Designing an antibody Fv against a TipAS domain

Our target is the TipAS antibiotic-recognition domain-containing protein from Coprococcus hominis, or possibly one domain of it: MKKVLTPTLRNSLSGDAQNLVKRIQEYITQNLYTCTNKILRGLGKMYSGGGDITTNIDAYGGEGTAIFVANAIEIYCDNAE

Our starting Fv, numbered sequentially along each chain, is: VH: QVQLVQSGAEVKKPGSSVKVSCKASGGTISNYLISWVRQAPGQGLEWMGWIISGNDITNYAQKFQGRVIITADESSNTAYMELNSLKSEDTAVYYCAKSDMLTIIGDGFDFHFYFDIWGQGTMVTVSS VL: DIVLTQTPLSLPVSLGDQASISCRSSQSVFKLFGNTQLHWYLQKPGQSPKLLIYKVSNRYSGVPDRFSGSGSGTDFTLKISRVEAEDLGVYFCSQLQKRLRFTFGAGTKLELK

Folding the sequences together gives this model.
Amino acid sequence: MKKVLTPTLRNSLSGDAQNLVKRIQEYITQNLYTCTNKILRGLGKMYSGGGDITTNIDAYGGEGTAIFVANAIEIYCDNAE
Amino acid sequence: QVQLVQSGAEVKKPGSSVKVSCKASGGTISNYLISWVRQAPGQGLEWMGWIISGNDITNYAQKFQGRVIITADESSNTAYMELNSLKSEDTAVYYCAKSDMLTIIGDGFDFHFYFDIWGQGTMVTVSS
Amino acid sequence: DIVLTQTPLSLPVSLGDQASISCRSSQSVFKLFGNTQLHWYLQKPGQSPKLLIYKVSNRYSGVPDRFSGSGSGTDFTLKISRVEAEDLGVYFCSQLQKRLRFTFGAGTKLELK
Repeated sequence: MKKVLTPTLRNSLSGDAQNLVKRIQEYITQNLYTCTNKILRGLGKMYSGGGDITTNIDAYGGEGTAIFVANAIEIYCDNAE
Repeated sequence: QVQLVQSGAEVKKPGSSVKVSCKASGGTISNYLISWVRQAPGQGLEWMGWIISGNDITNYAQKFQGRVIITADESSNTAYMELNSLKSEDTAVYYCAKSDMLTIIGDGFDFHFYFDIWGQGTMVTVSS
Repeated sequence: DIVLTQTPLSLPVSLGDQASISCRSSQSVFKLFGNTQLHWYLQKPGQSPKLLIYKVSNRYSGVPDRFSGSGSGTDFTLKISRVEAEDLGVYFCSQLQKRLRFTFGAGTKLELK
């Protein structure tokens, strides 16, 4: 998780980023609610949508963190067909 | 400065239904988990269910399964809770409350699945 | 669902007293990404509940440092080091369990002697 989200490893296409998104989706599905790709896309759009959530994510992870995560989610969901 | 403003008090007869609204301002309802929690007079808090309107999913407490319907209208930024087949024991103050969705903090995800903003409450009285 | 048992149900105090409120769960409280999902709310008379402590020990924004939370597994405690008049009301513990389901304790009323 930390390694994928650091500024030095911000490649949303990377195998590490894609595997992290997959593990998050599986963890949410197992523990919280069924996290379909449609739902996961919605979460990604919320994170990169600008408002308070985007600002809070970037405050914790540095500028561009929210967009990195949103892009990784979108790529993951696109590849699942 | 998110605020949740609920509809006014209701007096209902047994067997009828009630629909309480919860309008968000200062934020977008599709970004939140919206829960409904009730409190009978002099009693504690009881979670009824939630909706994630941006993802079209709901979950209901077992006690209310089959009687409660939680919905949302993103165009009006409003969530609704409908409780059917009312009984006198359904007399309570009904609150909506929000949680933020998943965020990223430090070495991992930080989840905010606690109720950080509450509506003012809606009294529903069920009596003959 | 997990049952939360709060003790005492009523806690009479004088202003300036230390107060301690217990919350015991019927099962170990769920850890979501390693964070124990046990929270505390305060409901002042005539008001909606307000978040006080989240994830066992973290004070929510604006909560004074005289409030502290502790515990693990099934046993949790909220402490107030020096009770002030604004602290009076009913304290609820709450938990999140798997499938994003919530329960509350019955509440502890903090009131003047």

Every structure and every statement about binding here comes from computation, not experiment.

We begin with phenylalanine in place of VH Gly54 and valine in place of VH Ile57. Against the starting design, predicted binding is about equivalent. Phe54 reaches the target's Ile39, but the shorter Val57 lets go of that residue and of Tyr33, and VH Met101 leaves the target's Met46. Gains and losses seem to cancel, and the starting design remains the current lead.

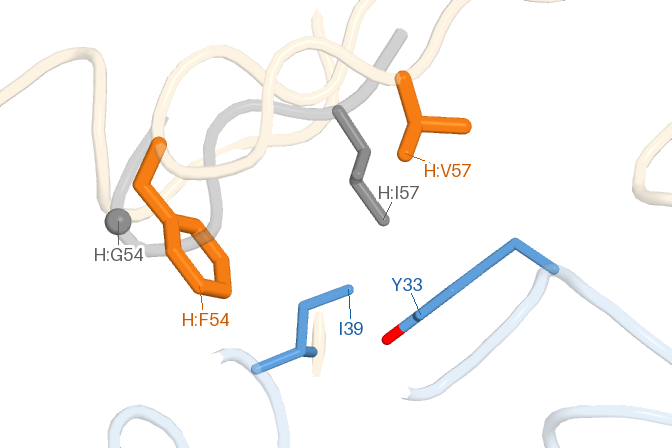
Valine in place of VH Ile57 and phenylalanine in place of VH Gly54, with old side chains gray, new ones orange, and the target's Tyr33 and Ile39 blue. Dashes in these pictures mark polar contacts in a single prediction; the description keeps to bonds found in a majority of the models.

Threonine in place of VH Asn31, with tyrosine in place of VH Phe113, is expected to leave binding much as it is. Thr31 still lies against the target's Met46, and Tyr113 against its Leu32. Similar side chains do the same jobs, and we keep neither mutation.

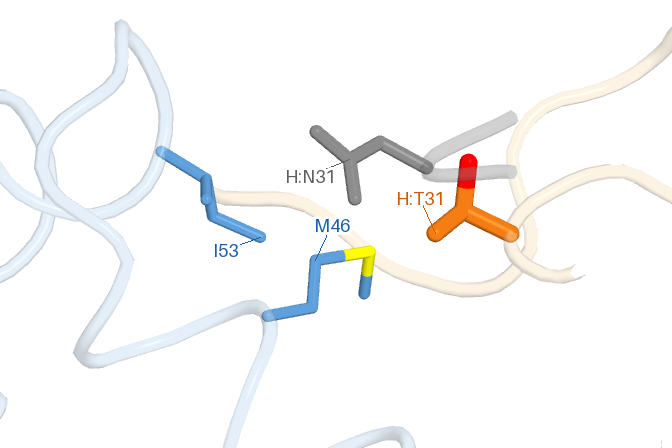
Threonine in place of VH Asn31, with the target's Met46 and Ile53.

Introducing phenylalanine in place of VH Gly54, leucine in place of VH Asn55 and tyrosine in place of VH Leu102 greatly increases predicted affinity. Phe54, where glycine made no steady contact, now covers the target's Gly42, Lys45 and Met46. Leu55 trades the asparagine's contact with target Ile39 for Gly42, Leu43 and Met46. A glycine leaves room on a helix surface, and these greasy side chains plausibly fill it. Tyr102 gives up the leucine's contact with target Tyr47, but meets Leu43 and hydrogen-bonds to Tyr33. Although VH Ile52 and Phe109 lose some packing, the three mutations together give us the current lead.

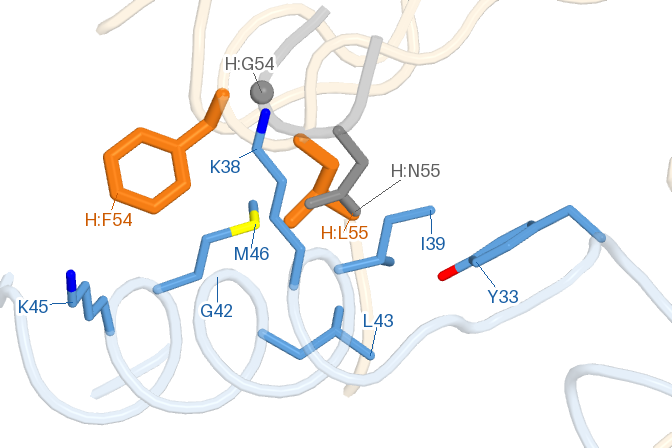
Leucine in place of VH Asn55 and phenylalanine in place of VH Gly54, with target residues including Ile39, Gly42, Leu43, Lys45 and Met46.

Next come glycine in place of VH Ser30 and isoleucine in place of VH Tyr102. Compared with the current lead, modelled binding is about the same, so we keep neither. VH position 30 only grazes the target's Met46 either way. Ile102 exchanges the target's Tyr33 and Leu43 for Tyr47, while VH Asn31 picks up target Ile53. So the tyrosine's hydrogen bond looks replaceable.

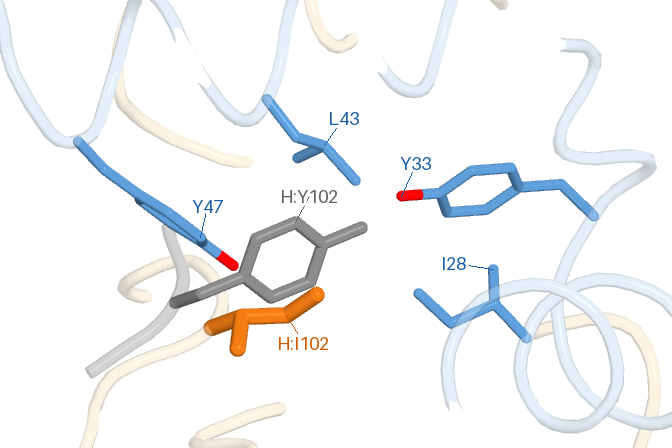
Isoleucine in place of VH Tyr102, with the target's Ile28, Tyr33, Leu43 and Tyr47.

Tryptophan in place of VH Phe54, with serine in place of VH Thr103, is expected to weaken binding severely. Trp54 holds the target's Gly42 and Met46 but misses Lys45, and neighboring VH Leu55 loses its grip on that helix. VH position 103 has no steady contact before or after. The larger ring may crowd the leucine out, though we cannot exclude an effect of the serine.

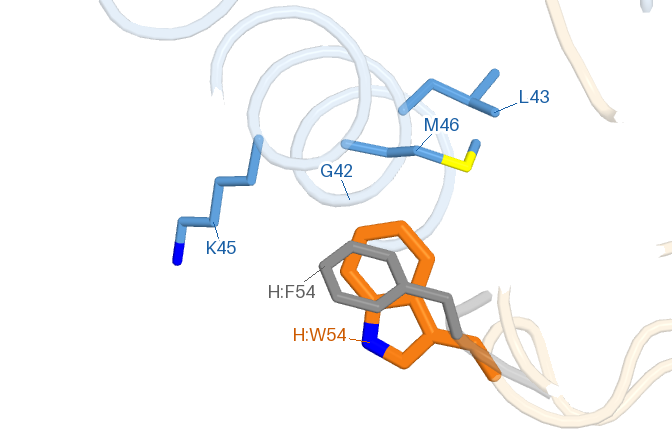
Tryptophan in place of VH Phe54, with the target's Gly42, Leu43, Lys45 and Met46.

Introducing serine in place of VH Leu55 and isoleucine in place of VL Arg99 decreases predicted affinity. The pose shifts: Ser55 lies against the target's Ile39, and VH Phe54 leaves its patch for a backbone hydrogen bond with target Lys38. Ile99 keeps the backbone pairing with target Asn31 and packs against it, but cannot make the arginine's hydrogen bond to the Thr29 backbone. New contacts from VH Trp50 and Ile52 to the target's Tyr33 apparently do not compensate.

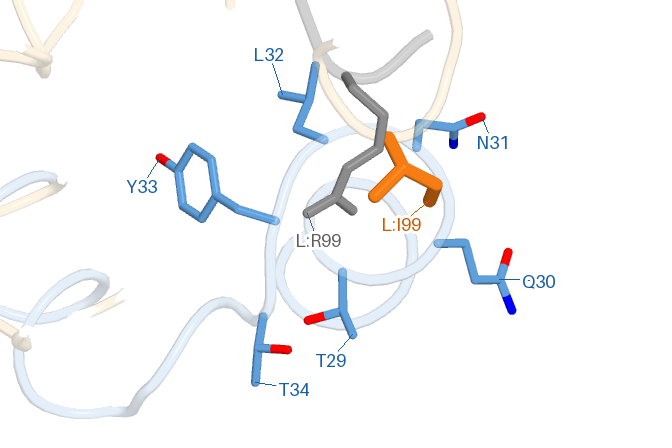
Isoleucine in place of VL Arg99, with target residues Thr29 through Thr34.

Now take serine in place of VH Phe54, phenylalanine in place of VH Tyr102 and leucine in place of VH Phe109. Relative to the current lead, predicted binding is weaker. Ser54 merely brushes the target's Met46. Phe102 sits against target Leu43 and Tyr47, without the hydroxyl that bonded to Tyr33, and VL Arg99 loses its bond to target Thr29. Leu109 and VH Phe111 do gain the target's Ile24 and Ile28, respectively. Losing the ring at VH 54 is a plausible cause, but it is not isolated.

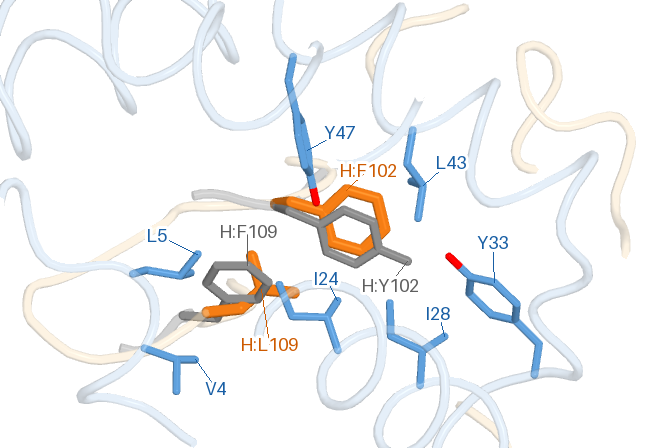
Phenylalanine in place of VH Tyr102 and leucine in place of VH Phe109, with target residues including Ile24, Tyr33, Leu43 and Tyr47.

Isoleucine in place of VH Phe54, with proline in place of VH Tyr102, is expected to weaken binding. Ile54 retains only the target's Met46, which VH Leu55 now loses, and Pro102 gives up target Tyr33 and Leu43 while hardly reaching Tyr47. A branched side chain seems to cover this helix less well than a flat ring, and proline may also constrain its loop.

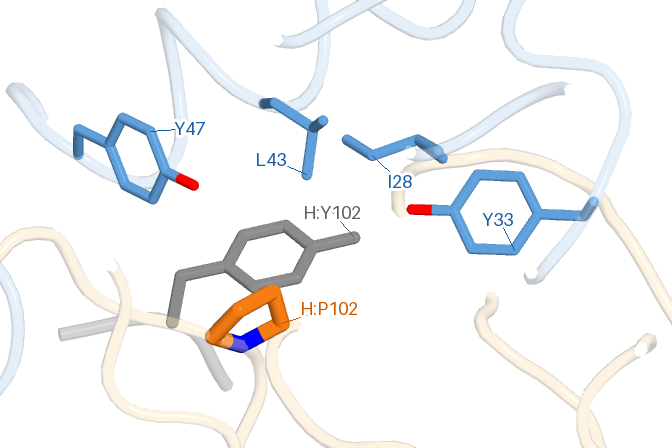
Proline in place of VH Tyr102, with the target's Ile28, Tyr33, Leu43 and Tyr47.

Introducing lysine in place of VH Ile104 and histidine in place of VL Leu100 sharply decreases predicted affinity. No reliable pose emerges, so we can reason only from the old contacts. Ile104 just grazed the target's Leu5, while Leu100 rested on its Leu32 and Tyr33. Charged or polar groups may be unwelcome beside these nonpolar surfaces.

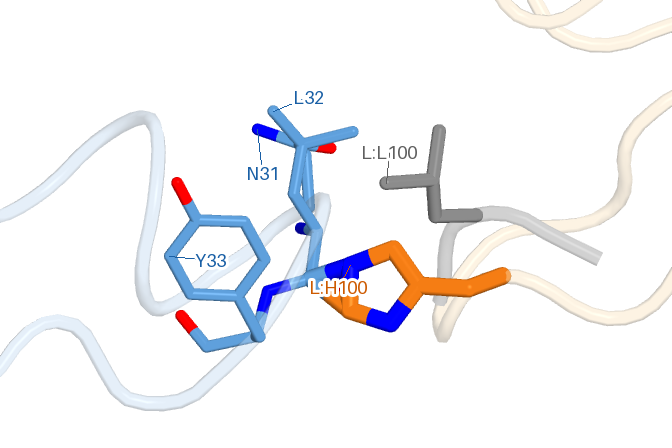
Histidine in place of VL Leu100, with the target's Asn31, Leu32 and Tyr33.

Consider valine in place of VH Ile57 and valine in place of VH Thr103. Against the current lead, computed binding is stronger. This time Val57 keeps the target's Tyr33 and Ile39. Val103, where threonine had no steady partner, nestles against target Tyr47, Ile53 and Ile57. Swapping a hydroxyl for a methyl suits that hydrophobic cluster and is the likelier source of the gain. VH Trp50 and Tyr102 also add packing, while VL Leu32 loses some. We carry both valines into the current lead.

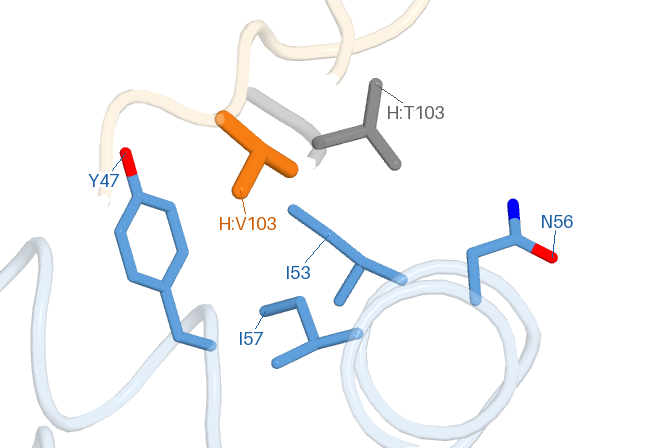
Valine in place of VH Thr103, with the target's Tyr47, Ile53, Asn56 and Ile57.

Glutamate in place of VH Asp107, with asparagine in place of VL Leu100, is expected to weaken binding greatly. Glu107 loses the aspartate's faint touch on the target's Met1 and Lys3. Asn100 stays against target Leu32 and hydrogen-bonds to its backbone, but abandons Tyr33. VH Tyr102 also loses Tyr33, along with target Ile28 and Leu32. The new polar bond and some packing gained elsewhere seem poor compensation.

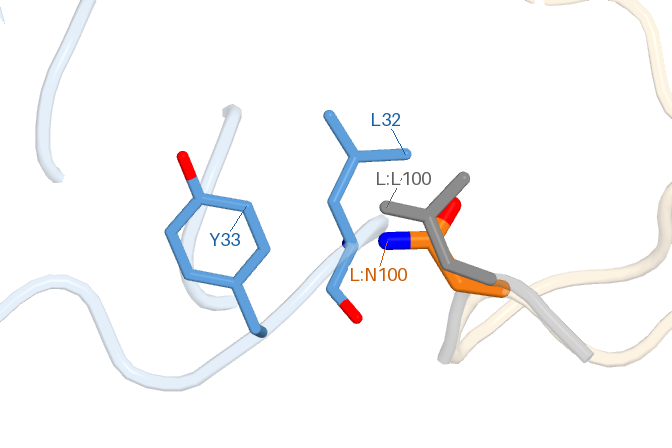
Asparagine in place of VL Leu100, with the target's Leu32 and Tyr33.

Introducing leucine in place of VH Ile52 and phenylalanine in place of VL Leu100 sharply lowers predicted affinity, leaving no trustworthy pose. Ile52 only skimmed the target's Tyr33, whereas Leu100 fitted against both Leu32 and Tyr33. Phenylalanine is hydrophobic too, so shape may matter here, although either mutation could be responsible.

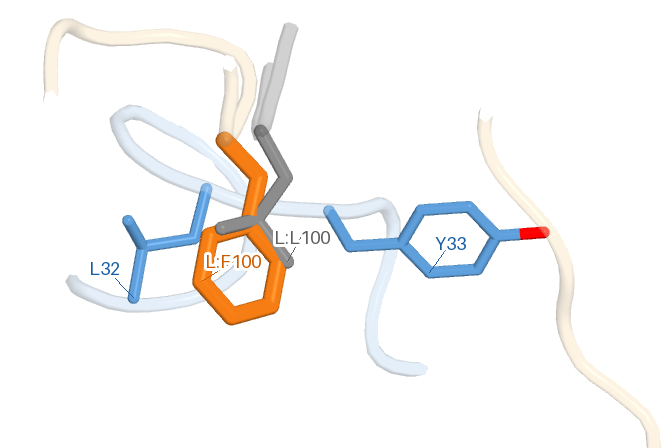
Phenylalanine in place of VL Leu100, with the target's Leu32 and Tyr33.

We turn to valine in place of VH Ile105 and serine in place of VL Arg99. Beside the current lead, predicted binding is far weaker, and the complex cannot be placed with confidence. Ile105 lay against the target's Val4, Tyr47 and Val69, and Arg99 paired with the backbone of its Asn31. Shorter side chains might leave gaps, but the old contacts alone do not explain so large a loss.

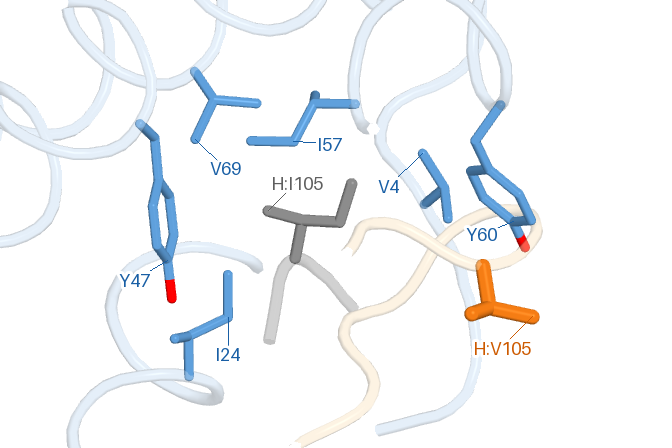
Valine in place of VH Ile105, laid onto the earlier design's pose, with target residues including Val4, Tyr47 and Val69.

Valine in place of VH Gly108, with asparagine in place of VL Phe33, is expected to improve binding. Val108 supplies a side chain that meets the target's Tyr60, where glycine had no steady contact. Asn33 replaces the ring's packing on target Tyr27 with a backbone hydrogen bond. VH Phe109 and Phe111 now settle against Tyr27, perhaps using the freed space, and VL Leu32 gains target Asn31. Both mutations join the current lead.

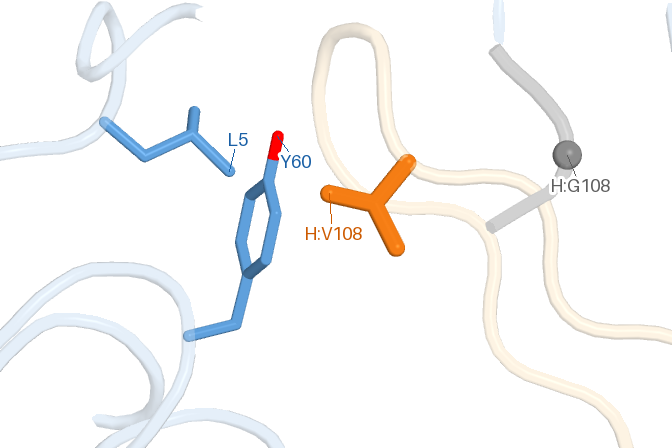
Valine in place of VH Gly108, with the old binder laid onto the new pose beside the target's Leu5 and Tyr60.

Introducing arginine in place of VH Ile104, phenylalanine in place of VL Lys98 and phenylalanine in place of VL Arg99 greatly decreases predicted affinity, with no dependable pose. In the current lead, Ile104 sits against the target's Ile24, Tyr27 and Ile28, probably a poor home for a charge. Lys98 scarcely reaches the target, but Arg99 hydrogen-bonds to the backbone of target Thr29, which a phenyl ring cannot do. We cannot separate these effects.

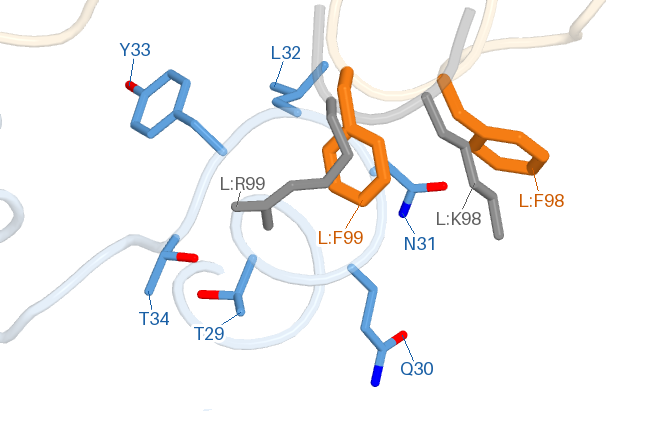
Phenylalanine in place of VL Arg99 and of VL Lys98, with target residues Thr29 through Thr34.

Our best design therefore carries VH Phe54, Leu55, Val57, Tyr102, Val103 and Val108, and VL Asn33. It has a confidently modelled interface and is predicted to bind far better than the starting Fv: VH: QVQLVQSGAEVKKPGSSVKVSCKASGGTISNYLISWVRQAPGQGLEWMGWIISFLDVTNYAQKFQGRVIITADESSNTAYMELNSLKSEDTAVYYCAKSDMYVIIGDVFDFHFYFDIWGQGTMVTVSS VL: DIVLTQTPLSLPVSLGDQASISCRSSQSVFKLNGNTQLHWYLQKPGQSPKLLIYKVSNRYSGVPDRFSGSGSGTDFTLKISRVEAEDLGVYFCSQLQKRLRFTFGAGTKLELK

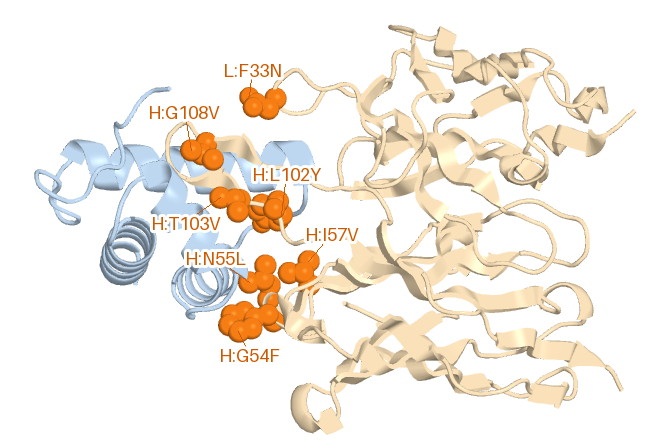
The final complex, with the target pale blue, the binder pale orange and the side chains that differ from the start as orange spheres.

So what does this target want? The predictions favor well-fitted hydrophobic packing: phenylalanine at VH 54 and leucine at VH 55 over the target's helix from Gly42 to Met46, with valine or isoleucine at VH 57. In CDR-H3 they favor tyrosine at 102, though isoleucine can serve, then Val103, Ile104 and Ile105 against the target's nonpolar surface around Ile24, Tyr47 and Ile57. VH Val108 meets target Tyr60, while VH Phe109, VH Phe111 and VL Asn33 gather around target Tyr27. In VL, they favor arginine at 99 for hydrogen bonds to the target's backbone, and leucine at 100 against its Leu32 and Tyr33.

Bearing in mind that every mutation came with others, the predictions argue against larger or smaller replacements for VH Phe54, a small polar residue at VH 55, a positive charge at VH 104, shortening VH Ile105, and replacing VL Arg99 or Leu100.